Substitutions in a nanobody against a YkgJ family protein

The site on this target, a YkgJ family cysteine cluster protein from Myxococcia, poses a mixed chemical problem: nonpolar helical surface lies beside glutamates and polar loops, and one nanobody must suit both. All interfaces here are model-generated, and their effects on binding are predicted, not measured.

Target: MTFDCQACGACCCNPRENRAEGYRDYVLVEPGARLLRRLRILDRYTVVNAQGERHLKLAGNDERCAALEGSLGKRVRCAIYRDRPAGCRKIEPGDARCLIARADYGLP

Starting nanobody: QVQLVESGGGLVQAGGSLRLSCAASGSTFSRYVMGWYRQAPGKQRDFLAVILRNGTPLYADSVKGRFTISRDNAKNTAYLQMNSLKVEDTAVYYCAAFLRRNLGLEYWGQGTQVTVSS

Structure prediction before any mutation:
């Protein structure tokens, strides 16, 4: 099976369970992340929660990552790809979280 | 906050079957997605299967039809039934637990060796 992440974007969206519960702390920006050094864009793509933990910002009614550009399931790109937090870097096409996210969106 | 211990590994002849168990402690088991992975020497860790909180399984293509993942929330245990084993299935098998809630946070067991002889 071949997975094309630029034709998908599912794992960049807040999981269905989170959306139902109003939970938005999906992707932690860990201490030492490259993104932390990109001061011009931190407020654009991240938010700090009540516990002082920084997470990737979610946008829109579909709660997609604010850095995910384009049309889900058609053509997408990550505006901060080279600076992605560890959680994003660990996901590979076809792994557990990829398959779970694609199932949420009804993608093959 | 969750500890995972795999068991059930060992030596088995090609074509045989083996059932792995992953016992969990420390946190509420029923909240986790449970998964099985493996790693052969010199290779990257391979995803095999996950089972969602509601019991829905998802499989990597490489093991569909041969492996079955299951869970027993009353026993805080996940299982991997492996049938029609091949020499190339030889690896250390790892159990993992994660919440869909957070990307990138997961807990791992210590691994159990499975060796398939020809």
């Amino acid at each position: 099976m071949t997975f094309d992440c630029q034709a998908c974007g599912a794992c960049c969206c807040n999981p269905r369970e989170n959306r139902a519960e109003g939970y938005r702390d999906y992707v932690l920006v860990e201490p030492g992340a490259r993104l932390l050094r990109r001061l011009r864009i931190l407020d654009r793509y991240t938010v700090v929660n009540a516990q002082g933990e920084r997470h990737l910002k979610l946008a829109g009614n579909d709660e997609r990552c604010a850095a995910l550009e384009g049309s889900l399931g058609k053509r997408v790109r990550c505006a901060i790809y080279r600076d992605r937090p560890a959680g994003c870097r660990k996901i590979e096409p076809g792994d557990a979280r990829c398959l779970i996210a694609r199932a949420d969106y009804g993608l093959p | 906050q969750v500890q995972l211990v795999e068991s059930g590994g060992g030596l088995v002849q090609a074509g045989g079957s083996l059932r792995l168990s992953c016992a969990a402690s420390g946190s509420t088991f029923s909240r986790y997605v449970m998964g099985w992975y493996r790693q052969a020497p010199g290779k990257q860790r391979d995803f095999l299967a996950v089972i969602l909180r509601n019991g829905t399984p998802l499989y990597a293509d490489s093991v569909k039809g041969r492996f079955t993942i299951s869970r027993d929330n009353a026993k805080n245990t996940a299982y991997l039934q492996m049938n029609s084993l091949k020499v190339e299935d030889t690896a250390v098998y790892y159990c993992a637990a994660f919440l869909r809630r957070n990307l990138g946070l997961e807990y791992w067991g210590q691994g159990t060796q499975v060796t398939v002889s020809s």

Numbering is sequential along each chain. Every substitution is made in the binder's working design, the best so far. Initially, binder F47, V50, L52 and L58 cover the target's A96, L99 and I100, while CDR3 reaches toward target N18, E21 and Y23.

Q: Is V50→Y + L58→I a gain-of-affinity change?

A: No, predicted affinity falls sharply. In CDR2, V50 rests on target A96 and I100, and L58 on target L99 and I100. The candidate has no reliable pose. Tyrosine may crowd the helix, though the change in branching at 58 could also contribute.

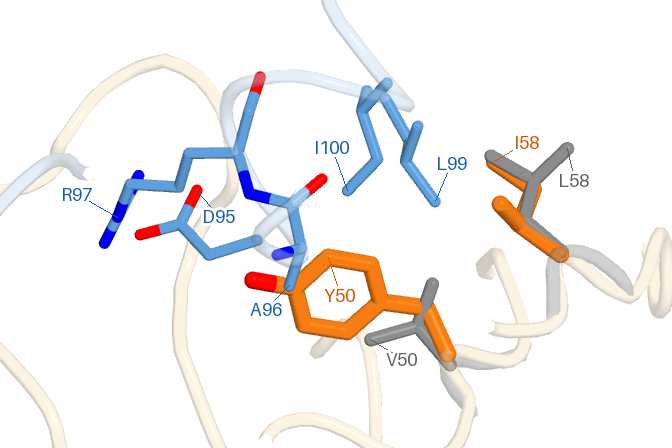
V50→Y + L58→I on the earlier pose near target A96, L99 and I100, with old side chains gray, new ones orange and target residues blue. Dashes in these pictures mark polar contacts in a single prediction; the description keeps to bonds found in a majority of the models.

Q: What is the binding consequence of V50→D + L58→K?

A: A steep predicted decline. The same two nonpolar contacts are offered charges, and no convincing complex forms. Stripping water from charged groups to place them against hydrocarbon is a likely cost.

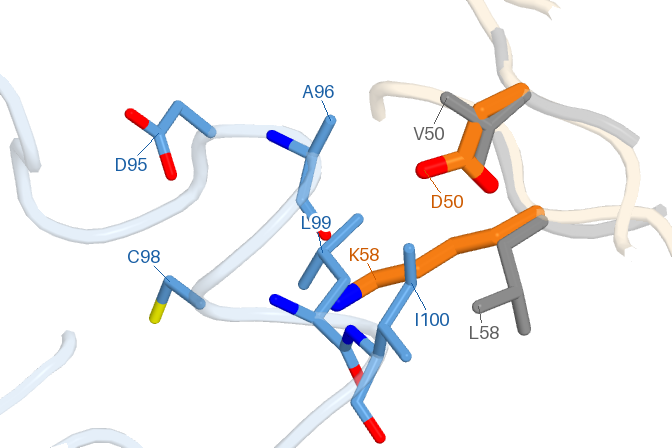
V50→D + L58→K on the earlier pose near target A96, L99 and I100.

Q: What happens to binding with L52→Y + L58→G?

A: It is predicted to weaken greatly. Both CDR2 leucines touch target I100, and the candidate's placement is uncertain. Tyrosine adds bulk while glycine removes a side chain; either could spoil the fit.

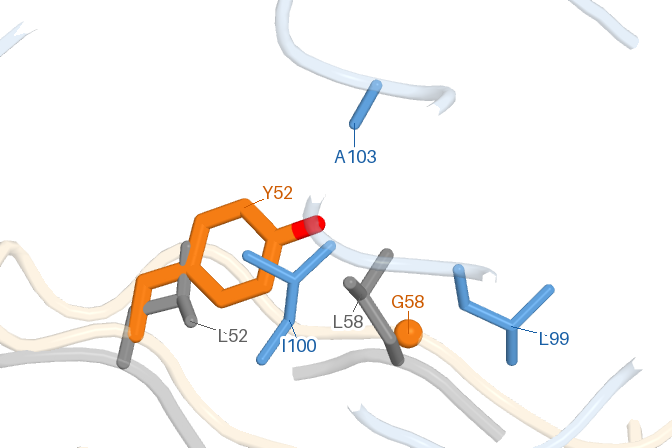
L52→Y + L58→G near target L99, I100 and A103.

Q: How does R101→P rate as a modification?

A: Beneficial, by prediction, and it enters the working design. In CDR3, R101 pairs with target E21, lies against Y23 and hydrogen-bonds through its backbone to N18. Proline instead meets target I100, and the pose shifts. Binder R31 and R100 now pair with E21, and R100 bonds to N18. Binder R53 loses its salt bridge to target E17, and F98 leaves target R97 and I100. Proline may stiffen the loop favorably while other arginines take over the polar work.

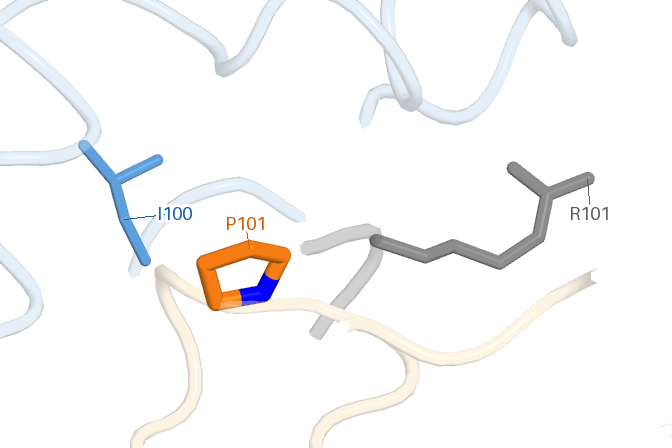
R101→P beside target I100, with the old binder laid onto the new pose.

Q: Does V33→I improve on the working design?

A: Yes, predicted binding improves, and the substitution is kept. In CDR1, valine only grazes target I100, whereas isoleucine settles against it. The extra carbon plausibly fills a small nonpolar gap.

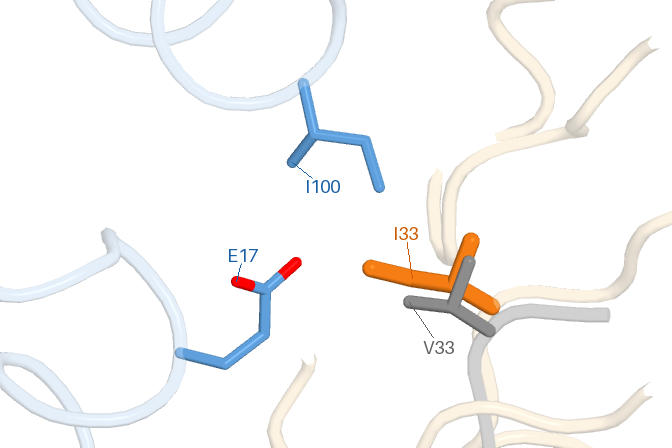
V33→I near target E17 and I100.

Q: Does V50→L gain affinity?

A: No, the computed loss is large. Valine sits against target I100, and with leucine no dependable pose emerges. Both are nonpolar, so this lone substitution suggests a tight limit on size or shape.

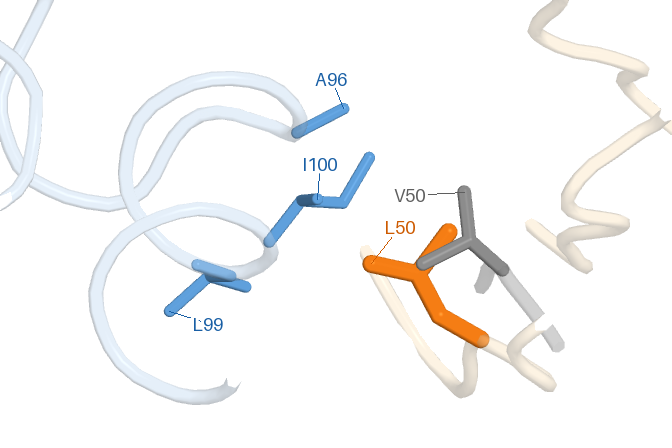
V50→L near target A96, L99 and I100.

Q: In brief, what follows from I33→K?

A: A severe predicted decline. Isoleucine's contact with target I100 gives way to an unresolved interface. Although target E17 is nearby, this position seems better suited to hydrocarbon than to a long, charged chain.

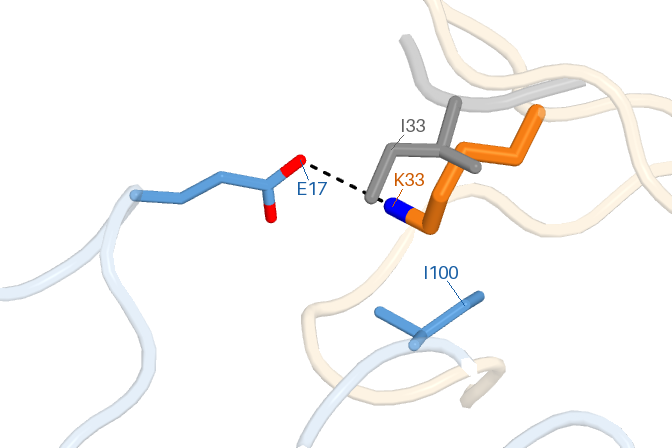
I33→K near target E17 and I100.

Q: What happens if we go with V50→I + Y59→T?

A: Modelled binding gets much weaker. V50 contacts target I100, while its CDR2 companion Y59 only brushes target L99. The candidate cannot be placed confidently. Crowding at 50 would agree with the leucine result, but threonine's share is unknown.

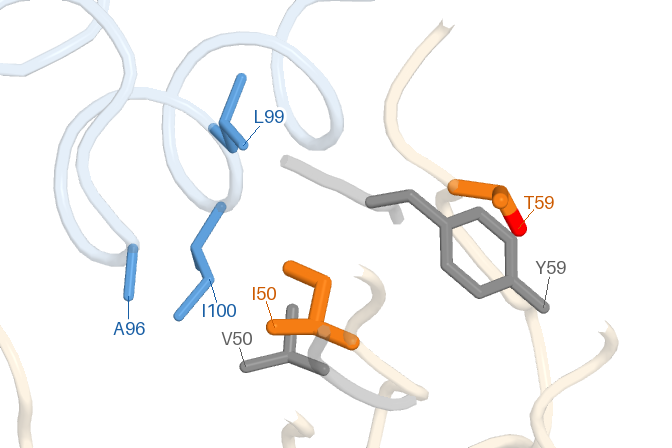
V50→I + Y59→T near target A96, L99 and I100.

Q: How would you rate R53→L?

A: Harmful, by prediction. In the working design, this CDR2 arginine lies along target E17 and forms a salt bridge with E21. Leucine hardly reaches E17 and cannot pair with a charge, so it probably suits this acidic edge less well.

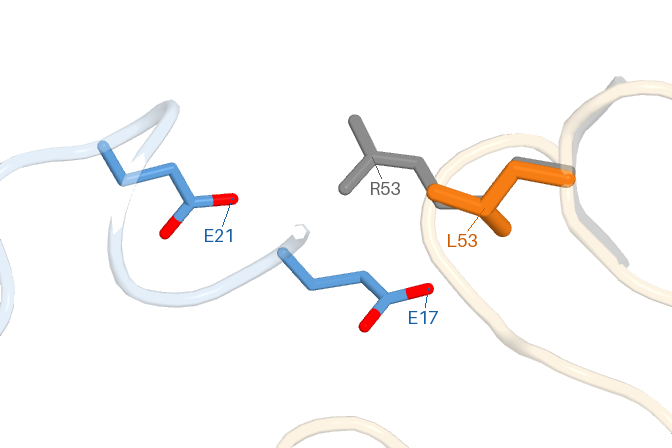
R53→L near target E17 and E21.

Q: Is L103→V an improvement over the working design?

A: No, it is predicted to be on par, and leucine stays. This CDR3 leucine touches target Y23; valine makes no lasting contact, while binder P101 gains one with target E17. The leucine contact appears dispensable, or its loss is offset.

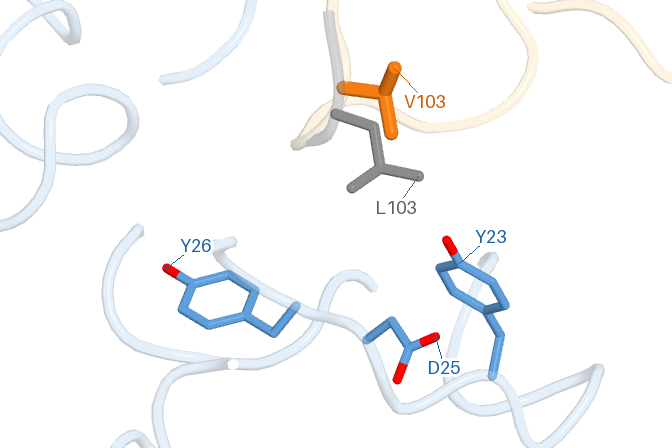
L103→V near target Y23, D25 and Y26.

Q: Does R100→S + N102→G raise affinity?

A: No, predicted affinity drops greatly. Binder R100 bonds to target N18, pairs with E21 and rests on Y23. Binder N102 bonds to target N18 and the Y26 backbone, and lies against P15 and Y26. The candidate has no reliable pose, plausibly because this CDR3 network is dismantled, although the two losses cannot be separated.

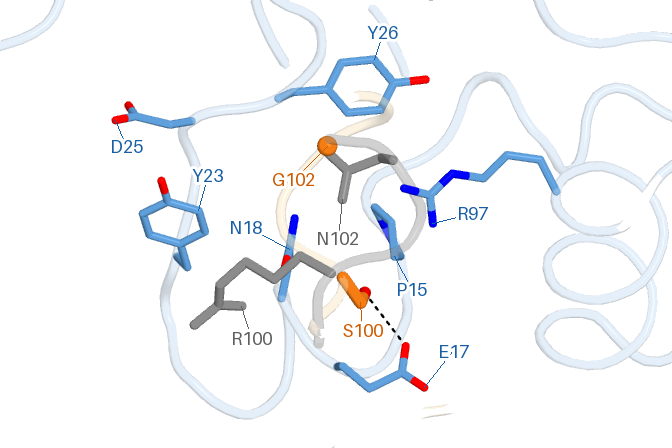
R100→S + N102→G near target P15, N18, Y23 and Y26.

Q: What is the binding consequence of L52→Y + N102→W?

A: A large computed decline. L52 covers target I100, N102 bonds to target N18 and Y26, and their replacement leaves no credible complex. Either ring could be too bulky, and tryptophan cannot reproduce asparagine's amide bonding.

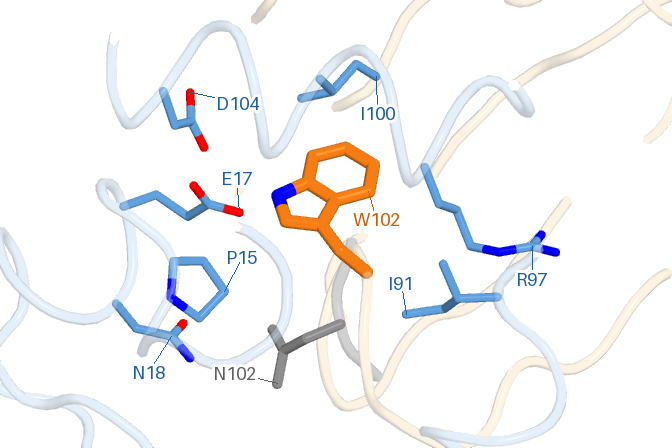
N102→W, one of this candidate's substitutions, near target P15, N18 and R97.

Q: What happens to binding with L58→F + Y59→H?

A: It is predicted to stay roughly unchanged, and the pair is not kept. Phenylalanine covers target L99, I100 and A103 as leucine does, and histidine, like tyrosine, just skims L99. Elsewhere, gains such as binder R53 pairing with target E17 may balance losses, including binder I33 and P101 leaving target I100.

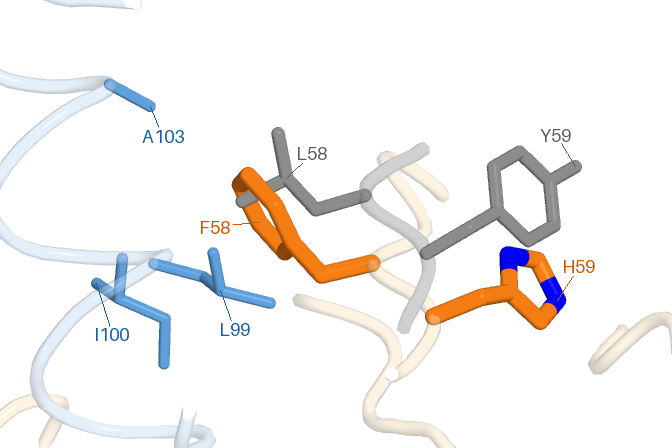
L58→F + Y59→H near target L99, I100 and A103.

Q: How does L58→P rate?

A: Very harmful, by prediction. Leucine spans target L99, I100 and A103, but proline retains only L99. Its short ring covers less of the helix and may also distort the binder's backbone.

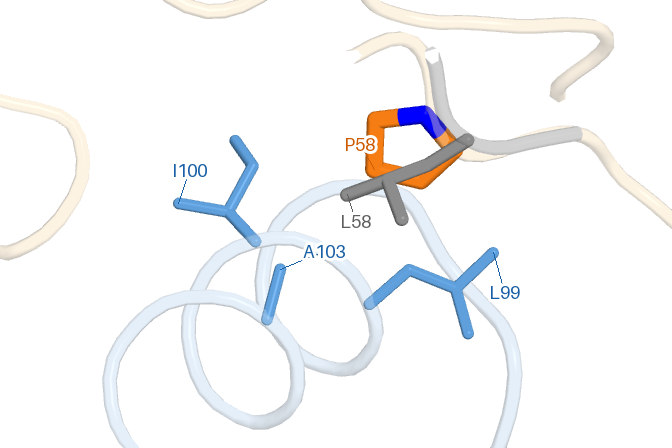
L58→P near target L99, I100 and A103.

Q: Does L58→W improve on the working design?

A: No, it is a long step backward in predicted binding. Leucine's hold on target L99, I100 and A103 gives way to an uncertain pose. Since phenylalanine is accommodated alongside H59, tryptophan's double ring probably exceeds the available room.

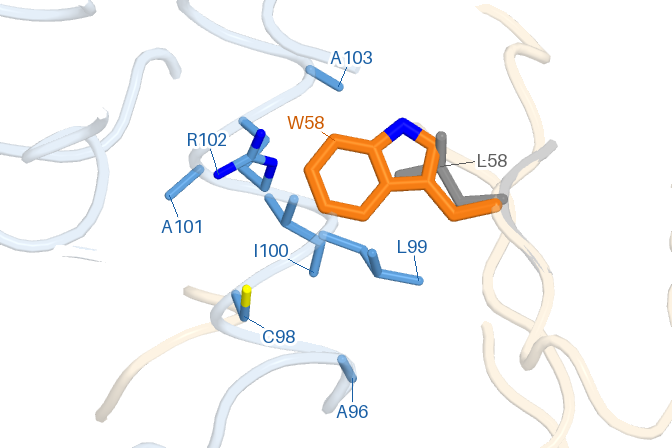
L58→W on the earlier pose near target L99, I100 and A103.

Q: Is I33→N + R53→Y a gain-of-affinity change?

A: No, expected affinity is far lower. Asparagine still touches target I100, but brings a polar amide to it. Tyrosine trades arginine's contacts with target E17 and E21 for one with R16. Binder Y37 gains target D95 and A96, while binder L58 slips off target I100 and A103 and binder R100 leaves Y23. Either substitution could drive this rearrangement.

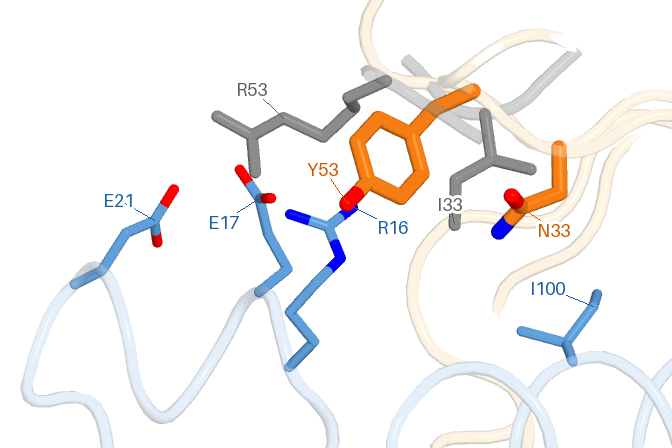
I33→N + R53→Y near target R16, E17, E21 and I100.

Q: What does F98→I + L105→P do to binding?

A: Improvement, as predicted, and both are kept. Neither CDR3 position holds a steady target contact before or after. Binder P101 gains target E17, while binder R53 loses its salt bridge to E21. These contacts do not explain the gain; a better-supported loop shape is possible, but neither substitution is tested alone.

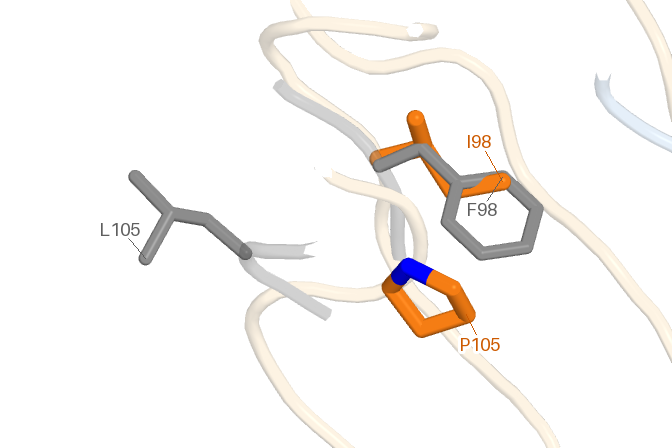
F98→I + L105→P, with no target residue close enough to be drawn.

The best design carries V33→I + F98→I + R101→P + L105→P. It is predicted to bind far better than the start, with a confidently modelled interface.

Final nanobody: QVQLVESGGGLVQAGGSLRLSCAASGSTFSRYIMGWYRQAPGKQRDFLAVILRNGTPLYADSVKGRFTISRDNAKNTAYLQMNSLKVEDTAVYYCAAILRPNLGPEYWGQGTQVTVSS

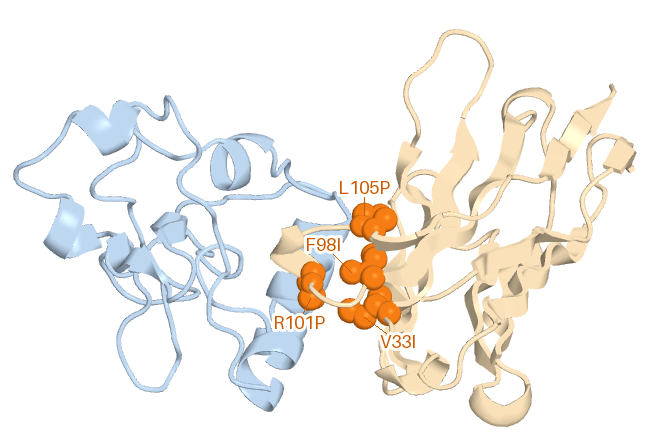
The final complex, with the target pale blue, the binder pale orange and the changed side chains as orange spheres.

The predictions favor closely fitted nonpolar side chains around target I100: isoleucine at binder 33, valine at 50, and leucines at 52 and 58, with phenylalanine apparently tolerated at 58. Framework F47, never varied, covers target D95, A96 and L99. On the polar side, they favor keeping R53 beside target E17, and R100 and N102 together for the network around target N18, E21 and Y26, while binder R31 also pairs with E21. In CDR3 they favor proline at 101 and the combination of I98 with P105. They argue against charge on the nonpolar patch, enlarging position 50, proline or tryptophan at 58, and stripping CDR3 of its hydrogen-bonding side chains.